# Tuning an antibody Fv against ribonuclease P protein component 1

The target was archaeal ribonuclease P protein component 1: MNPYLTDVIGTSVKIIKHSDSTIVGLEGRVVDERKNILTIETTRGERIVPKTSGILLIGDQEVILERMRLRPEDKMKKTRRKGRR

The starting Fv, numbered sequentially along each chain, was: VH: QVQLVQSGAEVKKPGASVKVSCKVSGYNFDDLSIHWVRQAPGKGLEWMGGFDPVRDKMIYAQKFQGRVTMTEDTSTDTAYMELSSLRSEDTAVYYCATEDIVSESLSHLDPWGQGTLVTVSS VL: QSVVTQPPSVSAAPGQKVTISCSGSSSNIGWLYVSWYQQLPGTAPKLLIYDDNKRPSGIPDRFSGSKSGTSATLGITGLQTGDEADYYCGTDDFILDEFVFGGGTKLTVL

In silico complex, binder last:
């Protein structure tokens, strides 16, 4: 999957780098995604993870959290025809 | 280069609705999130709502939920804000403003429309 | 009041420096980008600073932005009478799920 083109709800993830050191190593399943956050369900409950300086691991794919706030031009073209009416 | 031109001033009675338009030119409309911001006389800026491209839907400030509807017509590159059940405290200048959602810069509004004064008086 | 607060007014003489603060929380300024807006009397707001500290084209470098913790600061050096305006900070808030403005700061150049 391309996490920059579609949301990542339902995927299993791990935070491998983050400017908030208390969430480095956090693992779980993404249950919500918004412009600025991911919500990750862990064995200890839900955690809100800001899409700031950090790296998210999805399978073996490293994903730059800050770039998940942006909508690449290709994603906008593919998803936009159904919104905003 | 990007221009936002808004509809003219309106005078409304309490209980009525108003629909303000914002025509965008000079940029690809689909690459923008349109936001609406109002400013009561002598008061500060108040965000009303805008488009969230991750969720692909309009998000409204809680204060206006249930009274505001924001729509777009992509055939004319025009955004609309409709506010219903008007009260005297809704008297304000209403602005549209844009966020570029395909660039590497986030969460800022540039440019702004010229503003539309809506006066609600009995 | 706004979840992001600014002093209601500041003043300084021409040629001097002023700073305008913008105090928020971890759900906004702490983790998300801050922008600053100038509103001259009778006009629409204009973007001065984005991404905490970057200037759009056409904004002189005497306008600067910085952020520490949950507070952001707009700095203006070489004050001119034309800088008399209202200044607003703005940021997303991921708990409220809204964009929020500070209450605004009136700058007077004496």
């Amino acid at each position: 999957m391309n996490p920059y083109l579609t949301d990542v709800i339902g995927t299993s993830v791990k935070i491998i780098k983050h400017s908030d050191s208390t969430i480095v190593g956090l693992e779980g399943r993404v249950v919500d995604e918004r412009k600025n956050i991911l919500t990750i369900e862990t064995t200890r409950g839900e955690r809100i993870v800001p899409k700031t300086s950090g790296i998210l691991l999805i399978g073996d794919q490293e994903v730059i959290l800050e770039r998940m706030r942006l909508r690449p031009e290709d994603k906008m073209k593919k998803t936009r025809r159904k919104g905003r009416r | 280069q990007v221009q936002l031109v808004q509809s003219g001033a309106e005078v409304k009675k309490p209980g009525a609705s108003v629909k303000v338009s914002c025509k965008v030119s000079g940029y690809n409309f689909d690459d923008l999130s349109i936001h609406w911001v109002r400013q009561a006389p002598g008061k500060g800026l108040e965000w009303m709502g805008g488009f969230d491209p991750v969720r692909d839907k309009m998000i409204y400030a809680q204060k206006f939920q249930g009274r505001v509807t924001m729509t777009e017509d992509t055939s004319t590159d025009t955004a609309y804000m409709e506010l219903s059940s008007l009260r005297s405290e809704d008297t304000a200048v209403y602005y549209c403003a844009t966020e570029d959602i395909v660039s590497e810069s986030l969460s800022h509004l540039d440019p702004w429309g010229q503003g539309t004064l809506v006066t609600v008086s009995s | 009041q706004s979840v992001v607060t600014q002093p209601p007014s500041v003043s300084a003489a021409p040629g001097q420096k002023v700073t305008i603060s913008c105090s928020g929380s971890s759900s906004n300024i702490g983790w998300l980008y801050v922008s600053w807006y100038q509103q001259l009397p009778g006009t629409a707001p204009k973007l001065l600073i984005y991404d905490d500290n970057k200037r759009p084209s056409g904004i002189p470098d005497r306008f600067s932005g910085s952020k520490s913790g949950t507070s952001a600061t707009l700095g203006i050096t070489g004050l001119q009478t034309g800088d008399e305006a209202d200044y607003y900070c703005g940021t997303d808030d991921f708990i409220l799920d809204e964009f929020v403005f500070g209450g605004g700061t009136k700058l007077t150049v004496l």

All the structures here were predicted, and the binding outcomes were computed from them rather than measured.

## Around target K35 and the C-terminal tail

Modeling suggested that, with VH F51W + V102Y as the first step, the Fv lost affinity. In CDR-H2, VH F51 had rested against target R84, while the tryptophan lay against target M76, K82 and R85. In CDR-H3, the tyrosine kept the valine's contact with target M76, added R71, P72 and E73, and hydrogen bonded to the E73 backbone. These broader contacts did not explain the loss, and neither change was kept.

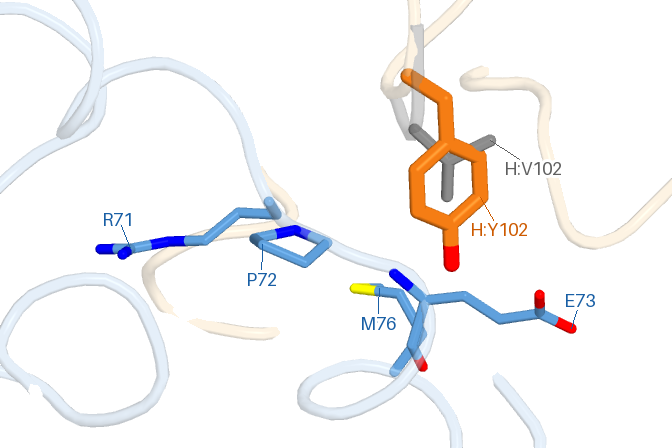
VH V102Y is shown with target R71, P72, E73 and M76, with the old side chain gray, the new one orange and the target residues blue. Here and below, any dashes link polar atoms that lie close in one sampled model; a bond that most other predictions lack is treated as absent in the text.

When introduced together, VH D56G + VL D92E impaired predicted binding. VH D56 in CDR-H2 had only grazed target T79, and glycine stayed similarly peripheral. In CDR-L3, VL E92 preserved the aspartate's salt bridge to target K35 and hydrogen bond to target N36. The longer acid may have fitted less comfortably, or glycine may have loosened its loop. Both were dropped.

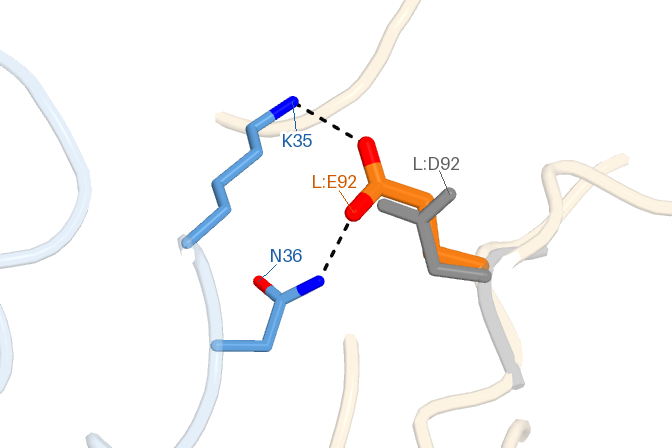
VL D92E is shown with target K35 and N36.

With VH V54L in CDR-H2, predicted binding went down sharply. The valine had nestled among target E33, R34, K35 and R71, whereas the leucine variant could not be placed reliably on the target. Leucine branches one carbon farther from the backbone, so shape probably mattered here as well as hydrophobicity. Valine stayed.

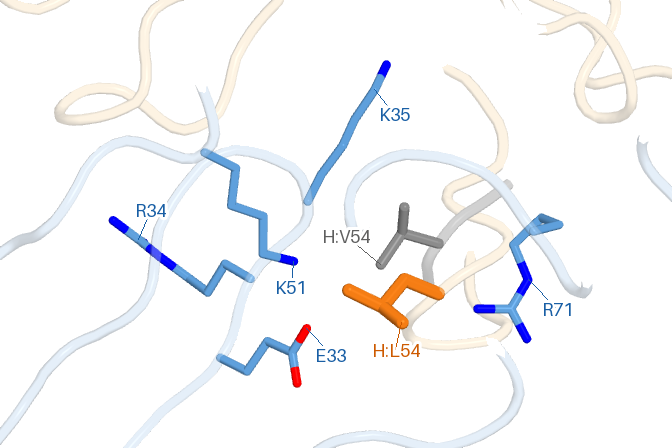
VH V54L is shown with target E33, R34, K35, K51 and R71.

Within CDR-H1, the VH L32Q change did not appreciably alter computed affinity. A backbone hydrogen bond to target R84 gave way to one with target R85. A main-chain contact asks little of the side chain, which may explain the tolerance. The change was not adopted.

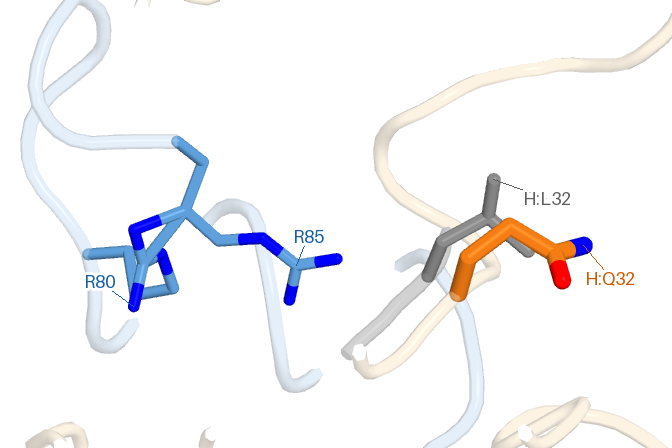
VH L32Q is shown with target R80 and R85.

The VH E99A variant was predicted to lose affinity. This CDR-H3 glutamate had formed a salt bridge with target K35, and alanine made no lasting contact. Extra packing of VL D92 against target N36 apparently could not make up for the missing charge pair, so the starting Fv remained the working design.

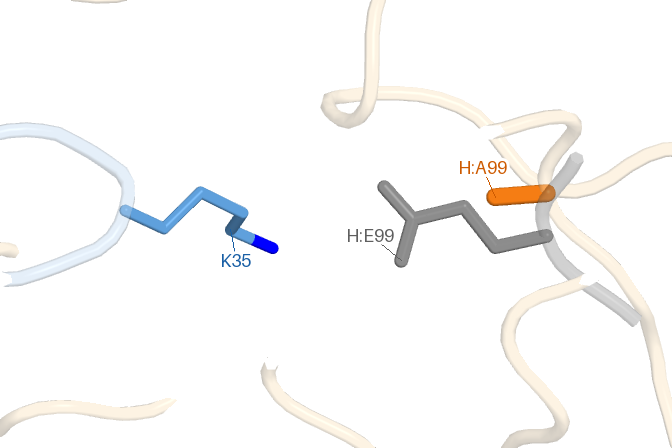
VH E99A is shown with target K35.

Modeling suggested that, upon VH V54I + E104Q, the Fv gained affinity. Isoleucine held the valine's contacts with target E33, R34, K35 and R71, while VH 104 in CDR-H3 only brushed target L70 before and after. Elsewhere, VH D56 settled against target T79 and VH V102 against target E73. Isoleucine adds bulk while keeping valine's beta branch, a plausible advantage over leucine, but its effect was not separated from that of removing the VH E104 charge. Both changes entered the working design.

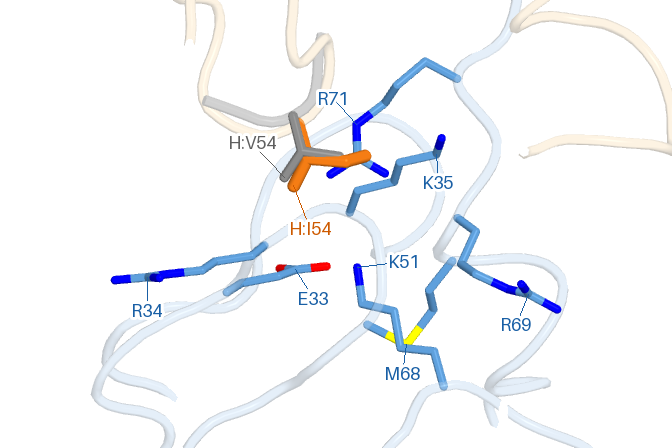
VH V54I is shown with target residues including E33, R34, K35 and R71.

## The target's D20 patch and R34 strand

When introduced into CDR-L1, VL W31Y improved predicted binding. Tryptophan had covered target S19, D20, P50 and T52. Tyrosine still lay against the latter three and added a hydrogen bond to D20, so a ring with a hydroxyl seemed to suit this partly polar patch. The change was carried forward, even though VH F51 and framework VH E72 lost their contacts with target R84.

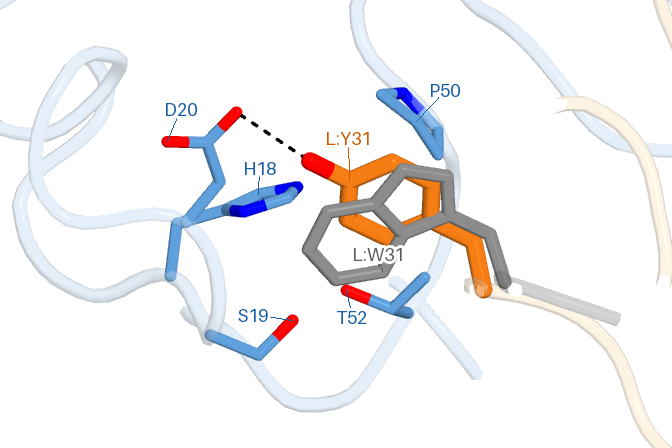
VL W31Y is shown with target H18, S19, D20, P50 and T52.

With VH R55Y in CDR-H2, modeled binding fell steeply. The arginine had packed against target R34 despite their like charges. Tyrosine hydrogen bonded to target E33 and K51 and lay along E33, R34 and K35, but the Fv shifted on the target. VH I54 lost target E33 and R34, and VH K57 now brought its own positive charge near R34. The rearrangement probably cost more than the new bonds returned, and arginine stayed.

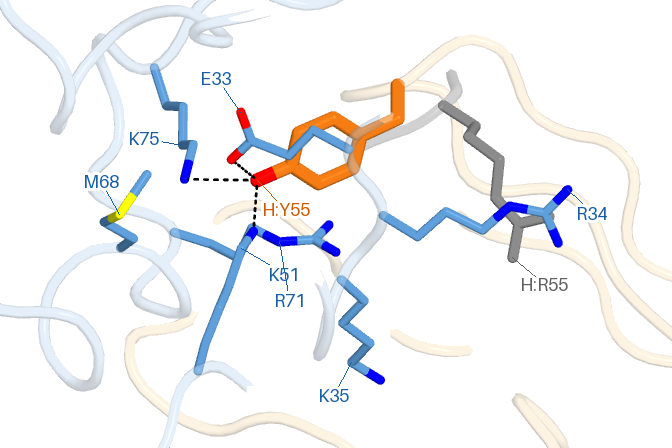
VH R55Y is shown with target residues including E33, R34, K35 and K51.

## The target's E66 to R71 stretch and its surroundings

Within CDR-H3, the VH L106G change greatly decreased predicted affinity. Leucine had leaned on target R69 and L70, and with glycine no dependable binding arrangement emerged. Losing the side chain likely removed packing and made the loop more flexible at the same time. The change was discarded.

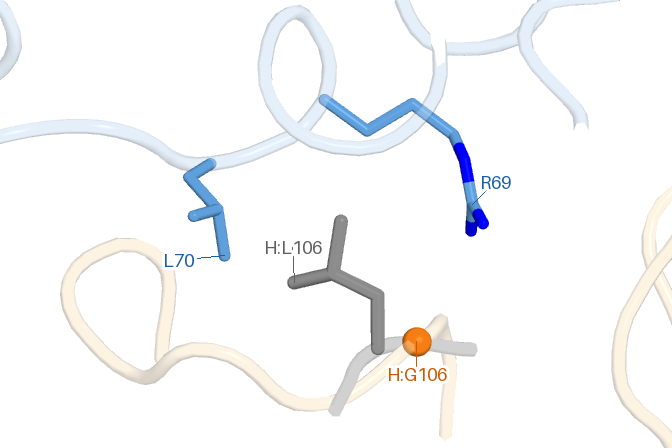
VH L106G is shown with target R69 and L70.

The VH I101K variant was predicted to gain affinity. This CDR-H3 position kept its backbone-to-backbone hydrogen bond with target R71, but gave up packing against target M76 and put a positive charge near target R85. Those contacts offered no clear reason for the gain. Lysine joined the working design.

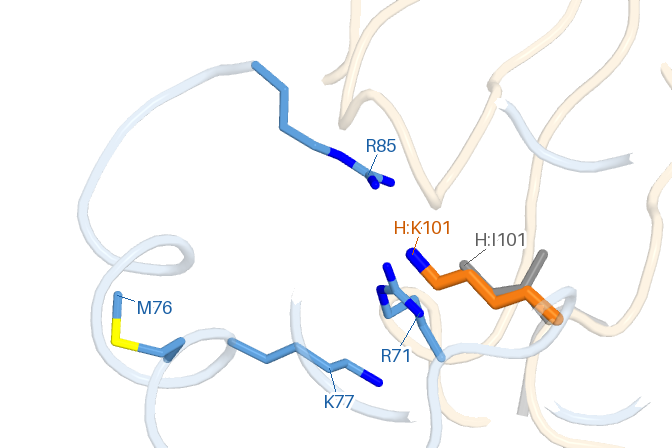
VH I101K is shown with target R71, M76, K77 and R85.

Modeling suggested that, after VH L32E, the Fv retained about the same affinity. By this step the leucine only skimmed target R85, and glutamate found no stable partner. VH F51 and VH E72 lost their hold on target R85, which also no longer lay near the like charge of VH K101. Either these effects offset each other or the tail contributed little. The change was left out.

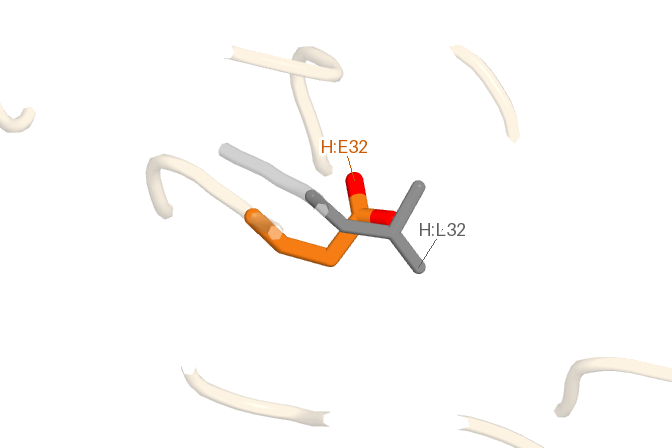
VH L32E is shown with no target residue near enough to draw.

When introduced together, VH F29Y + VH D52Q + VL D92E severely impaired predicted binding. In CDR-H1, VH 29 lost a faint contact with target R85. In CDR-H2, glutamine still touched target K35 but lacked the aspartate's hydrogen bond to its backbone. VL E92 again kept its bonds to target K35 and N36, while VH I54 lost target R69 and VH V102 lost target P72. The missing hydrogen bond was a reasonable suspect, but so was VL D92E, which had been part of an earlier loss. None was kept.

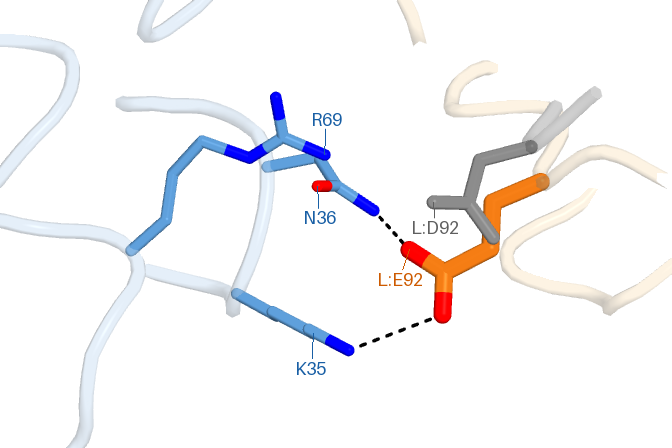
VL D92E is shown with target K35, N36 and R69.

With VL Y33K in CDR-L1, computed binding stayed roughly put. Tyrosine had packed against target E66 and hydrogen bonded to it. Lysine hardly reached that residue and formed no salt bridge despite the opposite charge. The tyrosine's contacts therefore looked dispensable, though the working design was unchanged at this step.

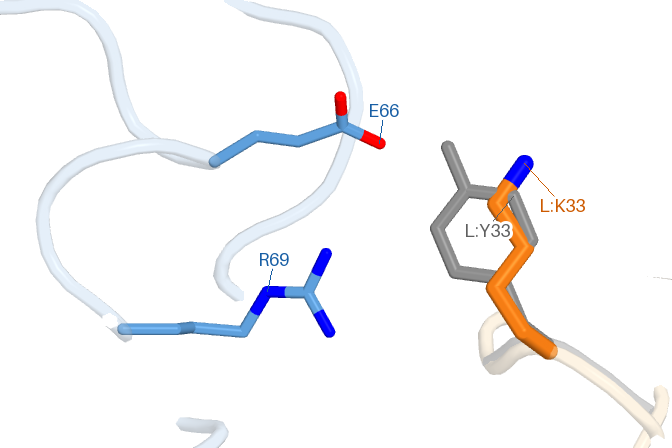
VL Y33K is shown with target E66 and R69.

The combined change VH L32V + VH L106P + VL Y33K increased predicted affinity. Valine had no persistent target contact, and lysine again only grazed target E66. Proline preserved the leucine's packing against target R69 and L70. Unlike glycine, it may have stiffened CDR-H3 while still offering a nonpolar surface, but it was never tried alone, so the gain belonged to the set. All three went into the working design.

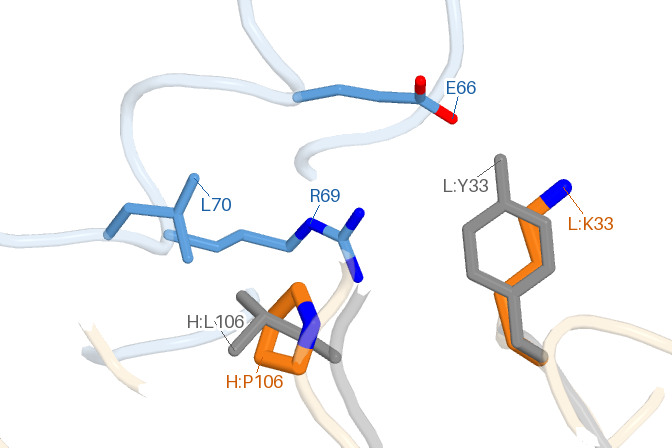
VH L106P and VL Y33K are shown with target E66, R69 and L70.

## Charged and polar neighbors of target R34 and D20

The VL D97N variant was predicted to lose a great deal of affinity. This CDR-L3 aspartate had formed a salt bridge with target R34, which the similarly sized but neutral asparagine scarcely contacted. VH P53 also came away from target R71, although VL Y31 gained a backbone hydrogen bond to target T52. The charge itself appeared important, and aspartate stayed.

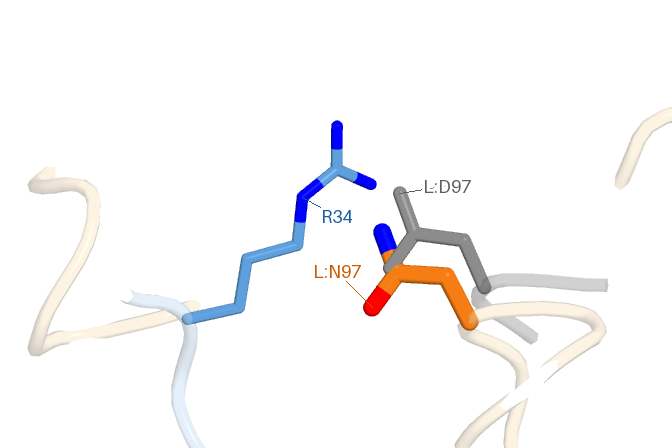
VL D97N is shown with target R34.

Modeling suggested that, upon VH S107K + VL Y31R, the Fv lost much of its affinity. The variant had no trustworthy placement, leaving only the old contacts to reason from. VH S107 in CDR-H3 had sat at the edge of target K35, N36 and R69, where lysine might meet crowding and repulsion. Arginine at VL 31 could in principle pair with target D20, but it removed the ring that had covered target D20 and P50. Either change could have been responsible, and both were dropped.

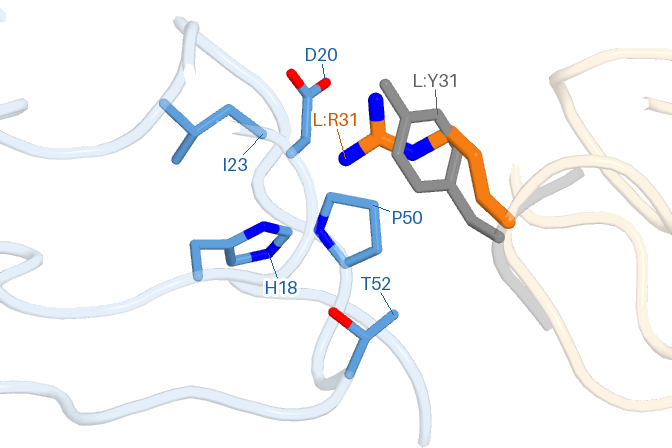
VL Y31R, laid onto the earlier design's pose, is shown with target H18, D20, I23, P50 and T52.

When introduced into the working design, VH R55D + S107A strongly impaired predicted binding. Aspartate turned the like-charge pairing with target R34 into a salt bridge, and alanine kept only a slight contact with target K35. However, VH D52 lost its hydrogen bond and packing with target K35, VL D92 lost its packing against target N36, and VH K57 came near target R34. Disruption around target K35 may have outweighed the new charge pair, though neither change could be singled out. Neither was kept.

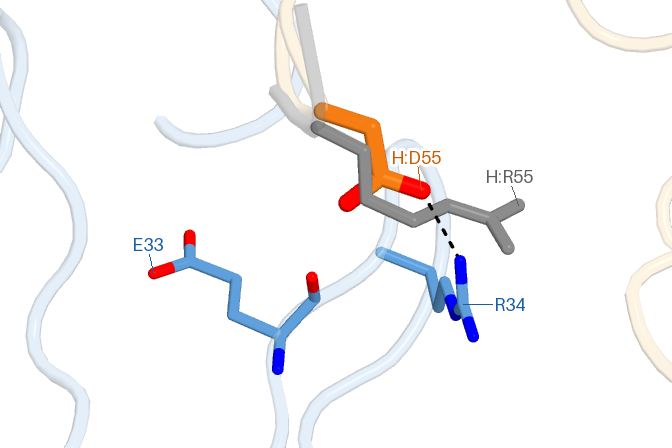
VH R55D is shown with target E33 and R34.

## The whole interface

The best design carried VH L32V + V54I + I101K + E104Q + L106P and VL W31Y + Y33K. It had a confidently modeled interface and was predicted to bind far better than the starting Fv.

Its sequence was: VH: QVQLVQSGAEVKKPGASVKVSCKVSGYNFDDVSIHWVRQAPGKGLEWMGGFDPIRDKMIYAQKFQGRVTMTEDTSTDTAYMELSSLRSEDTAVYYCATEDKVSQSPSHLDPWGQGTLVTVSS VL: QSVVTQPPSVSAAPGQKVTISCSGSSSNIGYLKVSWYQQLPGTAPKLLIYDDNKRPSGIPDRFSGSKSGTSATLGITGLQTGDEADYYCGTDDFILDEFVFGGGTKLTVL

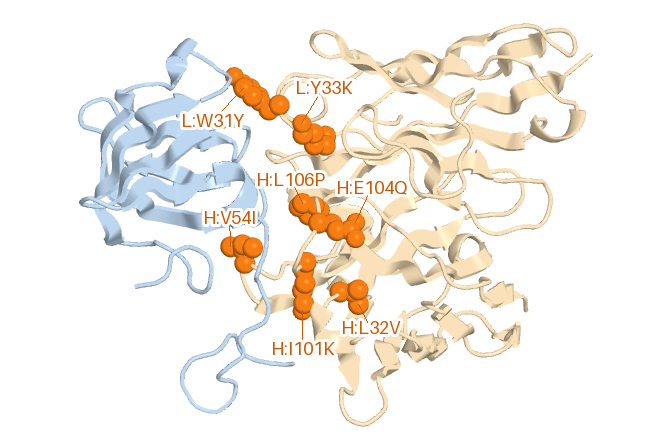
The final complex is shown with the target pale blue, the binder pale orange and the side chains that differ from the start as orange spheres.

The predictions favored acids facing the target's basic pair: VL D97 at target R34, and VH E99, VH D52 and VL D92 around target K35 and N36. Single changes supported the first two directly, while the others were changed only in combinations. The favored packing came from a beta-branched residue at VH 54, proline or leucine at VH 106 against target R69 and L70, and tyrosine at VL 31 against target D20 and P50. VL F94 covered target I37, I48 and P50 but was never varied. VH 101 held target R71 through its backbone and did better as lysine, while VH 32 and VL 33 tolerated the replacements tried.

The models argued against neutralizing VL D97 or VH E99, and against leucine at VH 54 or glycine at VH 106. They also favored leaving VH R55 beside target R34 despite the like charges, since both variants that replaced it gained attractive local bonds but lost neighboring contacts and much of their predicted affinity.